# Interface chemistry of a nanobody designed against a PIN domain-containing protein

The target is a PIN domain-containing protein from Cyanophyceae.

Target sequence: MTIPLRCVVDTSVCIKYFISDPLTSKVNQLFDHLANPQTEMFVPDLFYIECANALWKYVRARMYTGAEVQADLATLKAFPLRVVSTADLMADAVAIALNYGISAYDGSM

Starting nanobody, numbered sequentially rather than by an antibody scheme: QLQLVESGGGLVQAGGSMRLSCAASRNVGNYMVGWHRQAPGKQRELVAKISGDKTSYADSVKGRFTISRDNTKNTVYLQMNSLKVEDTAVYYCAAGDTPTMVTYWGQGTQVTVSS

Backbone model:
């Protein structure tokens, strides 16, 4: 019996999916878990705005385009991520951790 | 400090091909490396980018230009096929240090496409 992955993902993890980083391969493995319908991946209520802002810094550095930011955000929105309020996220994360003993960074991220 | 030197530019007839090279003073495998171009009277635009194993292209060059990297030579290439007069520009290599967002620029190489 395998325990389904349940985790919280923040902007720093998201950015490594789109912007190459030594941890990008681990982030890819993390998001591959979304192919399992039992996977529950939670994000805070400001997640998408924070991701947009972080990607826009690369546009200002002239290494990214606005069209690429729009495409990346569309990709994120297509992921089955669960948006929760910060207060609800903390309660849900504690309940999940107590029942399953797994955190968002269980893959050594 | 990272240094970038472009080469391979010159004069080519429309429909022709050309390969640009960007030699880096050290390994840029962890950098976002791209080719920009600036035509007379226009703003510098990003035309091709490689980051890790991912590549992306401006719509105006997609299908005609290919960016690649040889980490053993610290070199990034831009293969330009089916060249058009509109591709005439100074081409610049740029490398971005993604943790700091510092971008290093080469001095540029002129590409002139004649009809």
């Amino acid at each position: 019996m395998t325990i389904p992955l349940r985790c919280v993902v923040d902007t720093s993890v998201c950015i490594k999916y789109f912007i190459s980083d030594p941890l990008t391969s681990k982030v890819n493995q993390l998001f591959d878990h979304l192919a399992n319908p039992q996977t529950e991946m939670f994000v805070p209520d400001l997640f998408y705005i924070e991701c947009a802002n972080a990607l826009w810094k690369y546009v200002r550095a002239r290494m990214y385009t606005g069209a690429e930011v729009q495409a990346d955000l569309a990709t994120l929105k297509a992921f089955p991520l669960r948006v929760v309020s910060t207060a609800d996220l903390m309660a849900d994360a504690v309940a999940i951790a107590l029942n399953y003993g797994i955190s968002a960074y269980d893959g050594s991220m | 400090q990272l240094q970038l030197v472009e080469s391979g530019g010159g004069l080519v007839q429309a429909g022709g091909s050309m390969r640009l090279s960007c030699a880096a003073s050290r390994n840029v495998g962890n950098y976002m490396v791209g080719w920009h171009r600036q035509a007379p009277g226009k703003q510098r635009e990003l035309v091709a980018k490689i980051s890790g194993d991912k590549t992306s292209y401006a719509d105006s060059v997609k299908g005609r230009f290919t960016i690649s990297r040889d980490n053993t030579k610290n070199t990034v290439y831009l293969q330009m096929n089916s060249l058009k007069v509109e591709d005439t520009a100074v081409y610049y290599c740029a490398a971005g240090d993604t943790p700091t967002m510092v971008t290093y620029w080469g001095q540029g190489t002129q590409v002139t496409v004649s009809s």

All structures and outcomes described here are computational predictions, and none has been tested experimentally.

## CDR3 and the target surface around Tyr58

The first variant has aspartate in place of Gly34 in CDR1 and, in CDR3, isoleucine in place of Gly96 and glutamine in place of Thr98. It is predicted to be severely damaging. Both glycines originally graze the target's Met63, and Thr98 rests on its Ile19 and Tyr58, but the variant has no reliable binding pose. Crowding or a buried charge near Met63 could be responsible, although the three effects cannot be separated.

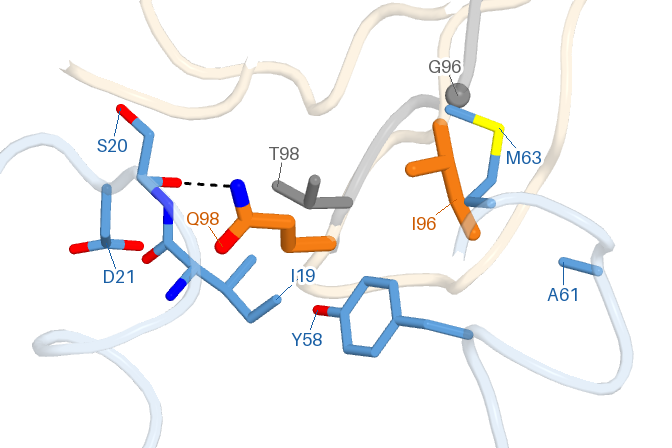
Glutamine in place of Thr98 and isoleucine in place of Gly96, with old side chains gray, new ones orange, and target residues, including Ile19, Tyr58 and Met63, blue. The close-ups each come from a single predicted structure, whose polar contacts are dashed; a bond that most other predictions lack is treated as absent in the text.

Introduced alone into the starting design, glutamine in place of Thr98 is computed to be favorable. It gives up threonine's contact with target Ile19, but keeps the packing against target Tyr58 and adds a hydrogen bond to it. The longer amide side chain seems suited to tyrosine, which offers both a ring and a polar hydroxyl. This variant becomes the running best.

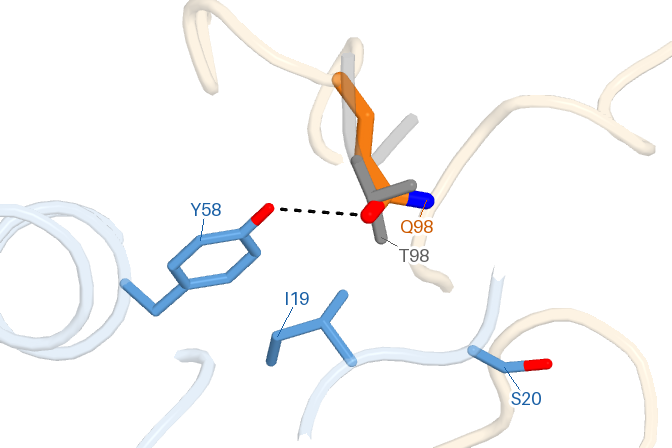
Glutamine in place of Thr98, with target Ile19, Ser20 and Tyr58.

## CDR2 and the target loop around Ser20

Isoleucine in place of Val28 in CDR1, together with tyrosine in place of Gly52 in CDR2, is predicted to be advantageous. Position 28 has no stable target contact before or after. Whereas Gly52 only skims target Ser20, the tyrosine lies along Ser20, Asp21 and Pro22, and the binder's Asp53 gains a hydrogen bond to Ser20. Fuller coverage of this loop is the likelier explanation, though neither mutation is isolated. Both are carried forward.

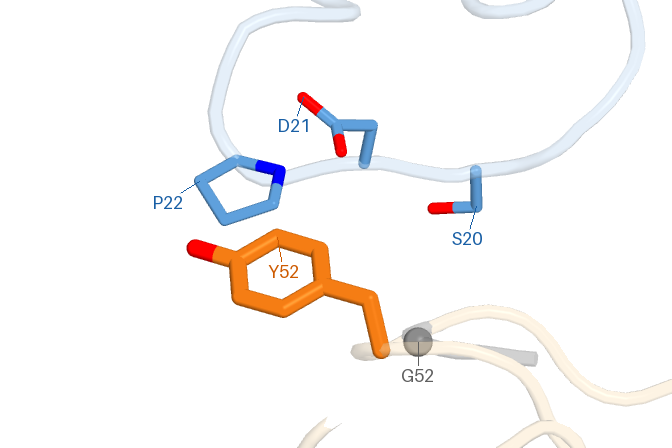
Tyrosine in place of Gly52, with target Ser20, Asp21 and Pro22.

The next variant combines isoleucine in place of Met32 in CDR1, asparagine in place of Ser51 in CDR2 and threonine in place of Gln98, and is computed to be strongly unfavorable. Position 32 still meets target Ile19, Tyr58 and Met63, and position 51 still bonds to the backbone of target Ser20. Threonine, however, bonds to Tyr58 through its own backbone and packs against Ile19 instead. Undoing the earlier gain at position 98 probably contributes.

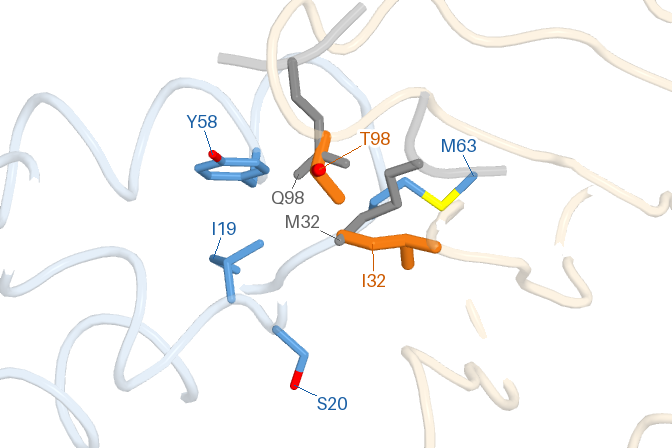
Isoleucine in place of Met32 and threonine in place of Gln98, with target Ile19, Tyr58 and Met63.

Threonine in place of Tyr52, leucine in place of Asp53 and, in CDR3, tyrosine in place of Pro99 are together predicted to be highly damaging. Threonine retains only a trace of contact with target Ser20, and leucine trades a hydrogen bond to Ser20 for packing against target Thr24. The pose shifts, with Tyr99 bonding to target Asp21, whereas proline lay near target Lys57 and Tyr58. The new contacts apparently fail to compensate.

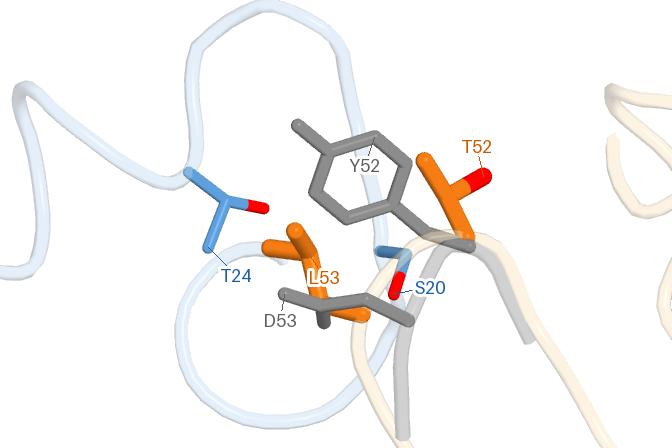
Threonine in place of Tyr52 and leucine in place of Asp53, with target Ser20 and Thr24 and the old binder superimposed on the new pose.

With asparagine in place of Ser51, glutamate in place of Gln98 and isoleucine in place of Val102 in CDR3, the result is computed to be unfavorable. Asparagine preserves the bond to the backbone of target Ser20, and position 102 makes no lasting contact in either form. Glutamate rests against target Tyr58 but does not hydrogen-bond to it in this variant, which may account for part of the decline.

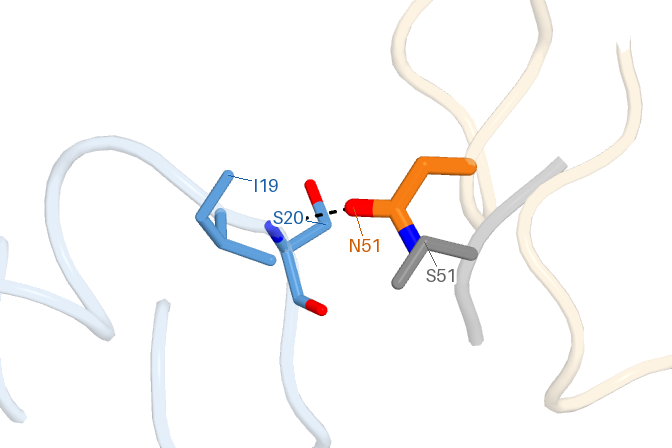
Asparagine in place of Ser51, with target Ile19 and Ser20.

## The target surface from Lys57 to Met63

Isoleucine in place of Thr100 in CDR3 is predicted to be damaging. Threonine's faint contact with target Lys57 disappears, and so does the packing of the binder's Gln98 and Met101 against target Tyr58 and Lys57, respectively. This peripheral residue may therefore matter through the way it positions its neighbors.

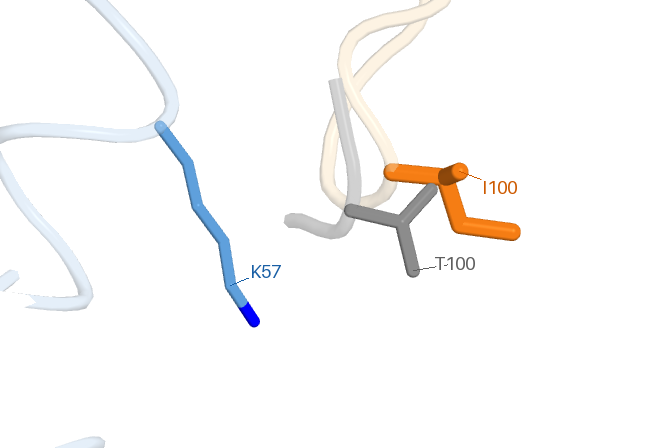
Isoleucine in place of Thr100, with target Lys57.

Pairing leucine in place of Gly34 with serine in place of Thr100 is computed to be unfavorable. Leucine reaches target Met63 more fully than glycine does, but the binder's framework residues His36 and Leu46 lose their packing against it. The added bulk appears to displace existing contacts. Serine, which lacks threonine's light touch on target Lys57, may share responsibility.

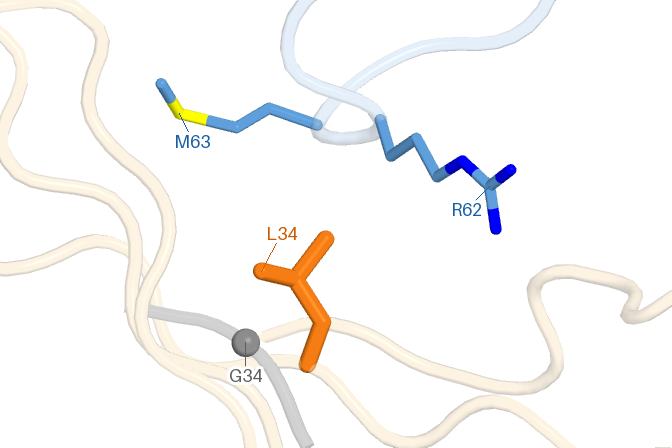
Leucine in place of Gly34, with target Arg62 and Met63.

A variant carrying arginine in place of Lys54 in CDR2 and glycine in place of Met101 in CDR3 is predicted to be severely damaging. Arginine keeps lysine's contact with target Ser20 and adds a bond to the backbone of target Phe18. Glycine forfeits all of methionine's packing against target Lys57, Tyr58, Ala61 and Met63. Removal of that broad nonpolar contact is the more plausible cause.

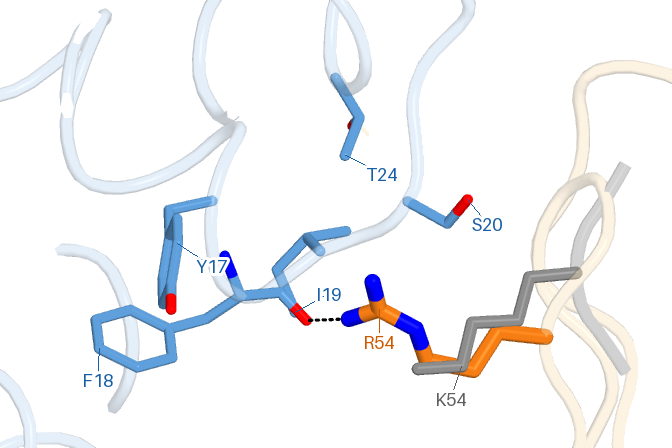
Arginine in place of Lys54, with target residues including Phe18 and Ser20.

## Polar contacts of CDR2

Serine in place of Tyr52 and asparagine in place of Asp53 are jointly computed to be unfavorable. Asparagine bonds to target Ser20 as aspartate does, and also through its own backbone. Serine touches Ser20 but falls short of target Asp21 and Pro22, suggesting that additional hydrogen bonds at Ser20 do not replace coverage of the loop.

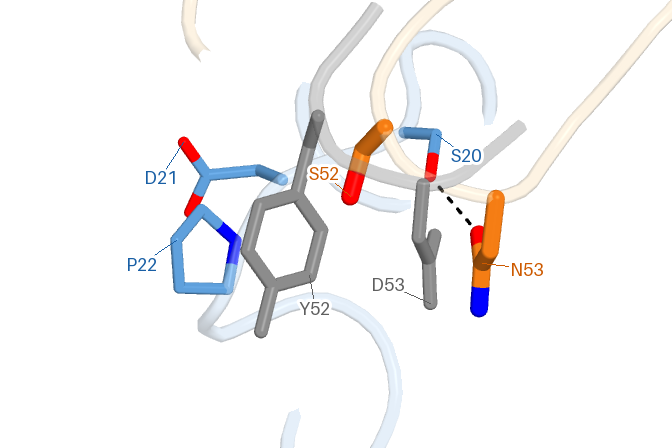
Serine in place of Tyr52 and asparagine in place of Asp53, with target Ser20, Asp21 and Pro22.

The single CDR2 mutation of threonine in place of Lys49 is predicted to be highly damaging. Lysine donates a hydrogen bond to the backbone of target Met63, and with threonine the binder cannot be placed with confidence. Threonine is probably too short to make this bond, and it also removes a positive charge near target Glu68.

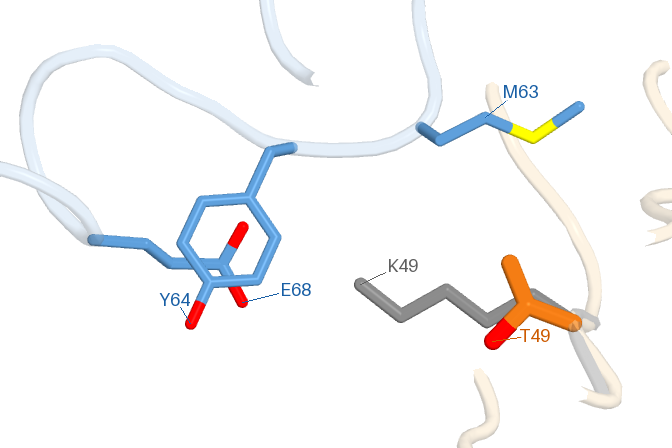
Threonine in place of Lys49, with target Met63, Tyr64 and Glu68 and the variant superimposed on the earlier design's pose.

## Packing around the target's Ile19, Tyr58 and Met63

Another variant has valine in place of Ile28, threonine in place of Ser51 and threonine in place of Gln98. The combination is computed to be strongly unfavorable. In the running best, Ile28 has no steady partner, while Ser51 and Gln98 bond to the target's Ser20 backbone and Tyr58, respectively. No dependable pose remains afterward. Since the starting design docks with Val28 and Thr98, the branched side chain at position 51, or the combination itself, may be at fault.

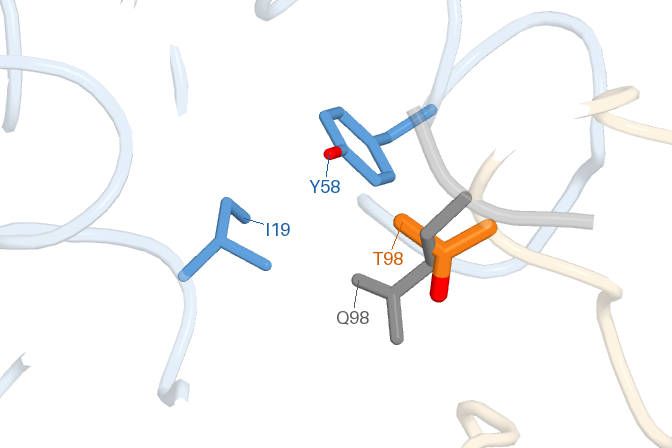
Threonine in place of Gln98, with target Ile19 and Tyr58.

Arginine in place of Met101 is predicted to be severely damaging. Methionine lies against target Lys57, Tyr58, Ala61 and Met63, whereas the arginine variant yields no convincing complex. Although both side chains are long and flexible, a positive charge is probably ill suited to a largely nonpolar patch bordered by a lysine.

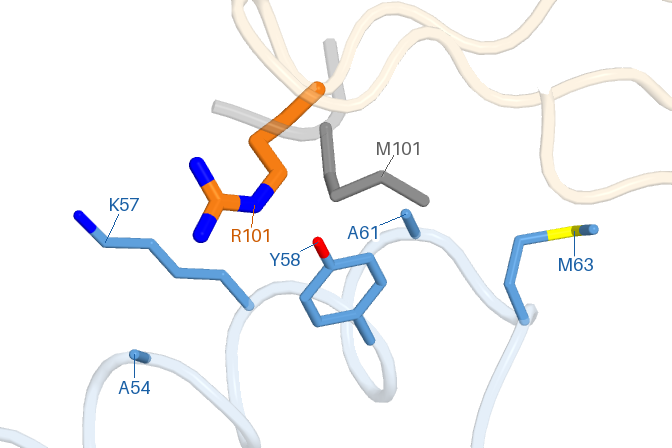
Arginine in place of Met101, with target Lys57, Tyr58, Ala61 and Met63.

Taken together, phenylalanine in place of Met32 and methionine in place of Gln98 are computed to be very unfavorable. Phenylalanine keeps the contacts with target Ile19, Tyr58 and Met63, but Met98 loses the hydrogen bond to Tyr58 and scarcely reaches it. The binder's Met101 also withdraws from target Ala61 and Met63. Either the missing polar group or the bulk of the new ring could contribute.

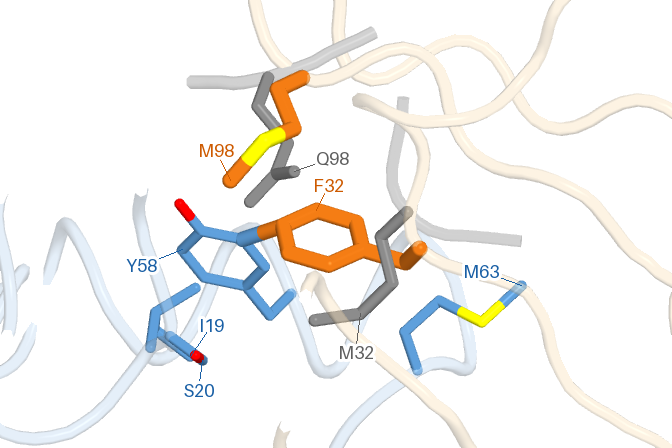
Phenylalanine in place of Met32 and methionine in place of Gln98, with target Ile19, Tyr58 and Met63.

## Across the target's Ser20 loop and Tyr58 helix

Histidine in place of Tyr52, accompanied by glycine in place of Pro99, is predicted to be highly damaging. Histidine still meets target Ser20 and Pro22 and bonds to the Ser20 backbone, but loses Asp21. Glycine gives up proline's marginal contact with target Lys57 and Tyr58, and the binder's Gln98 no longer bonds to Tyr58. A more flexible CDR3 may thus compound the reduced coverage of the target loop.

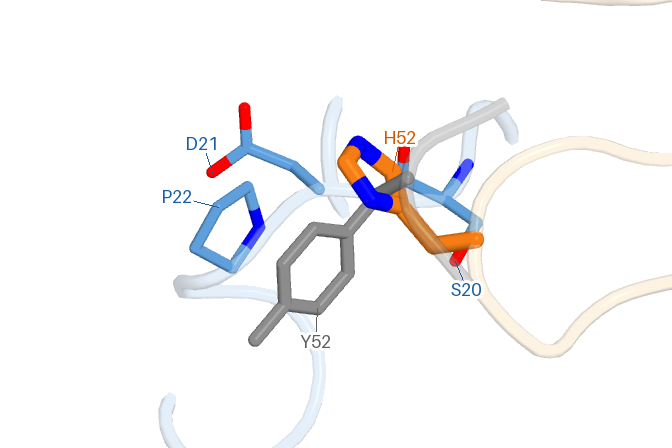
Histidine in place of Tyr52, with target Ser20, Asp21 and Pro22.

Asparagine in place of Tyr52 is predicted to be tolerated, with essentially no change. Like tyrosine, it spans target Ser20, Asp21 and Pro22. It also bonds to Ser20 and the Asp21 backbone, while the binder's Asp53 loses its bond to Ser20. An aromatic ring therefore seems dispensable if the loop stays covered. The running best retains tyrosine.

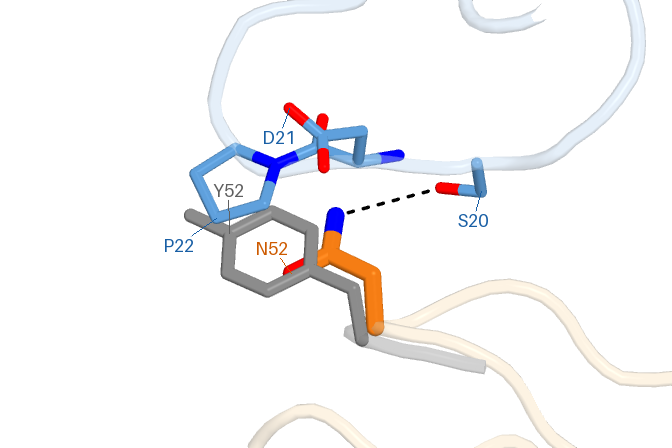
Asparagine in place of Tyr52, with target Ser20, Asp21 and Pro22.

The combination of asparagine in place of Ser51, glutamate in place of Asp53 and leucine in place of Gly96 is computed to be favorable. Position 51 keeps its bond to the backbone of target Ser20, while position 53 loses its bond to that residue. Where glycine only brushes target Met63, leucine settles against Tyr58, Ala61 and Met63, and the binder's Thr103 regains a bond to the Ala61 backbone. Filling this hydrophobic patch plausibly drives the gain, although leucine is not tested alone. The earlier Ile96 variant may have suffered from its different branching or from the accompanying Asp34. All three mutations enter the running best.

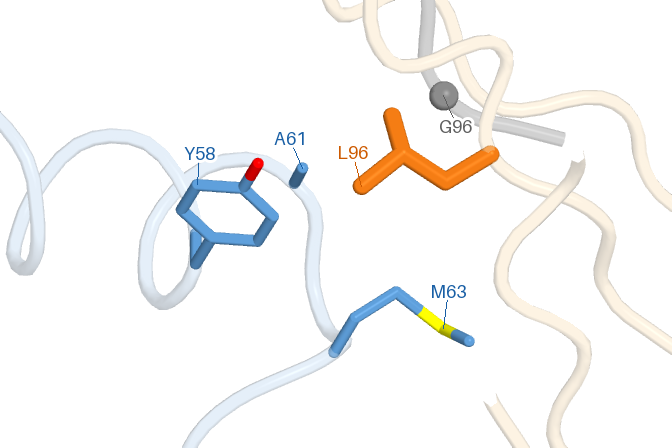
Leucine in place of Gly96, with target Tyr58, Ala61 and Met63.

On this background, alanine in place of Gly29 in CDR1 and glutamate in place of Gln98 are computed to be neutral. Neither residue at position 29 engages the target steadily. Here glutamate preserves both the packing and the hydrogen bond with target Tyr58, suggesting that the bond matters more than whether an amide or a carboxylate supplies it. Neither mutation is retained.

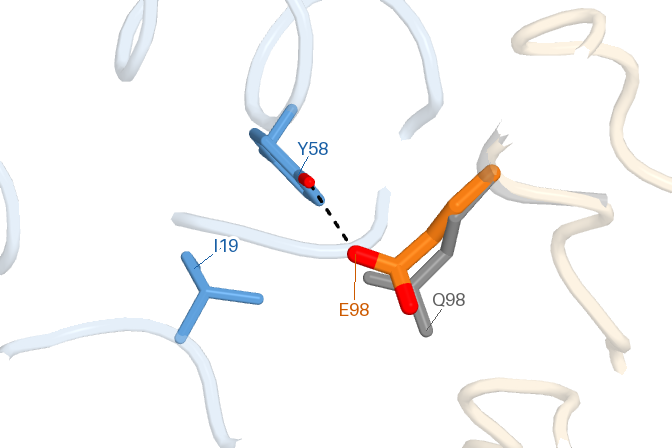
Glutamate in place of Gln98, with target Ile19 and Tyr58.

Tryptophan in place of Gly34 is predicted to be severely damaging. Glycine lies just within reach of target Met63, and the tryptophan variant has no credible docked arrangement. Together with the aspartate and leucine variants, this suggests that the position has little room for a side chain.

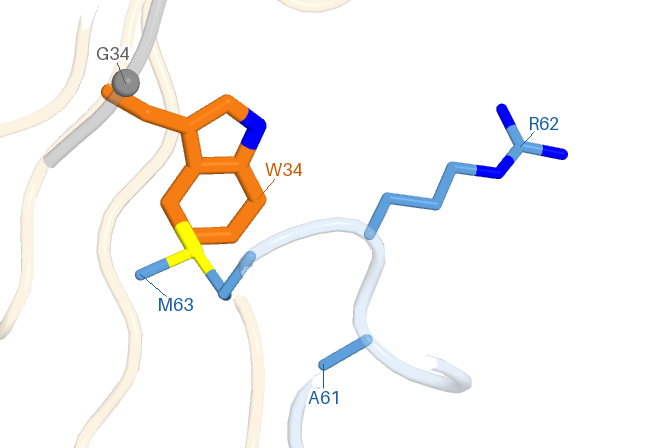
Tryptophan in place of Gly34, with target Ala61, Arg62 and Met63.

## The interface as a whole

The best design overall has this sequence: QLQLVESGGGLVQAGGSMRLSCAASRNIGNYMVGWHRQAPGKQRELVAKINYEKTSYADSVKGRFTISRDNTKNTVYLQMNSLKVEDTAVYYCAALDQPTMVTYWGQGTQVTVSS

It differs from the start by carrying Ile28, Asn51, Tyr52, Glu53, Leu96 and Gln98. It is computed to be far more favorable, although its interface is predicted with only moderate confidence.

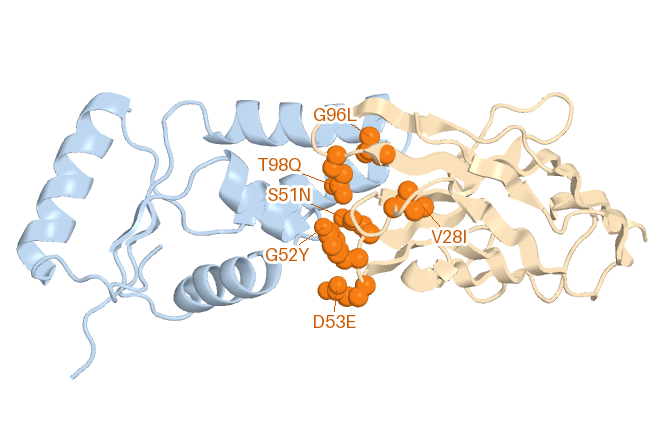
The whole final complex, with the target pale blue, the binder pale orange and side chains that differ from the start as orange spheres.

The predictions favor a binder that covers the target's Tyr58, Ala61 and Met63 with nonpolar side chains, supplied here by Met32, Leu96 and Met101. Around this core they favor a polar side chain at binder position 98 long enough to hydrogen-bond to target Tyr58, and lysine at position 49, which bonds to the target's Met63 backbone and forms a salt bridge with its Glu68. Position 52 fares best when it spans target Ser20 to Pro22, as tyrosine and asparagine do. The binder's framework also participates, with His36, Arg44 and Trp105 meeting target Arg62 and Leu46 meeting target Met63, although these positions are never varied.

Single mutations argue against great bulk at binder position 34, a short uncharged residue at 49, isoleucine at 100 and a positive charge at 101. With less certainty, because the evidence comes from combined mutations, the predictions also favor retaining Met32, avoiding aspartate or leucine at position 34, and keeping glycine out of positions 99 and 101.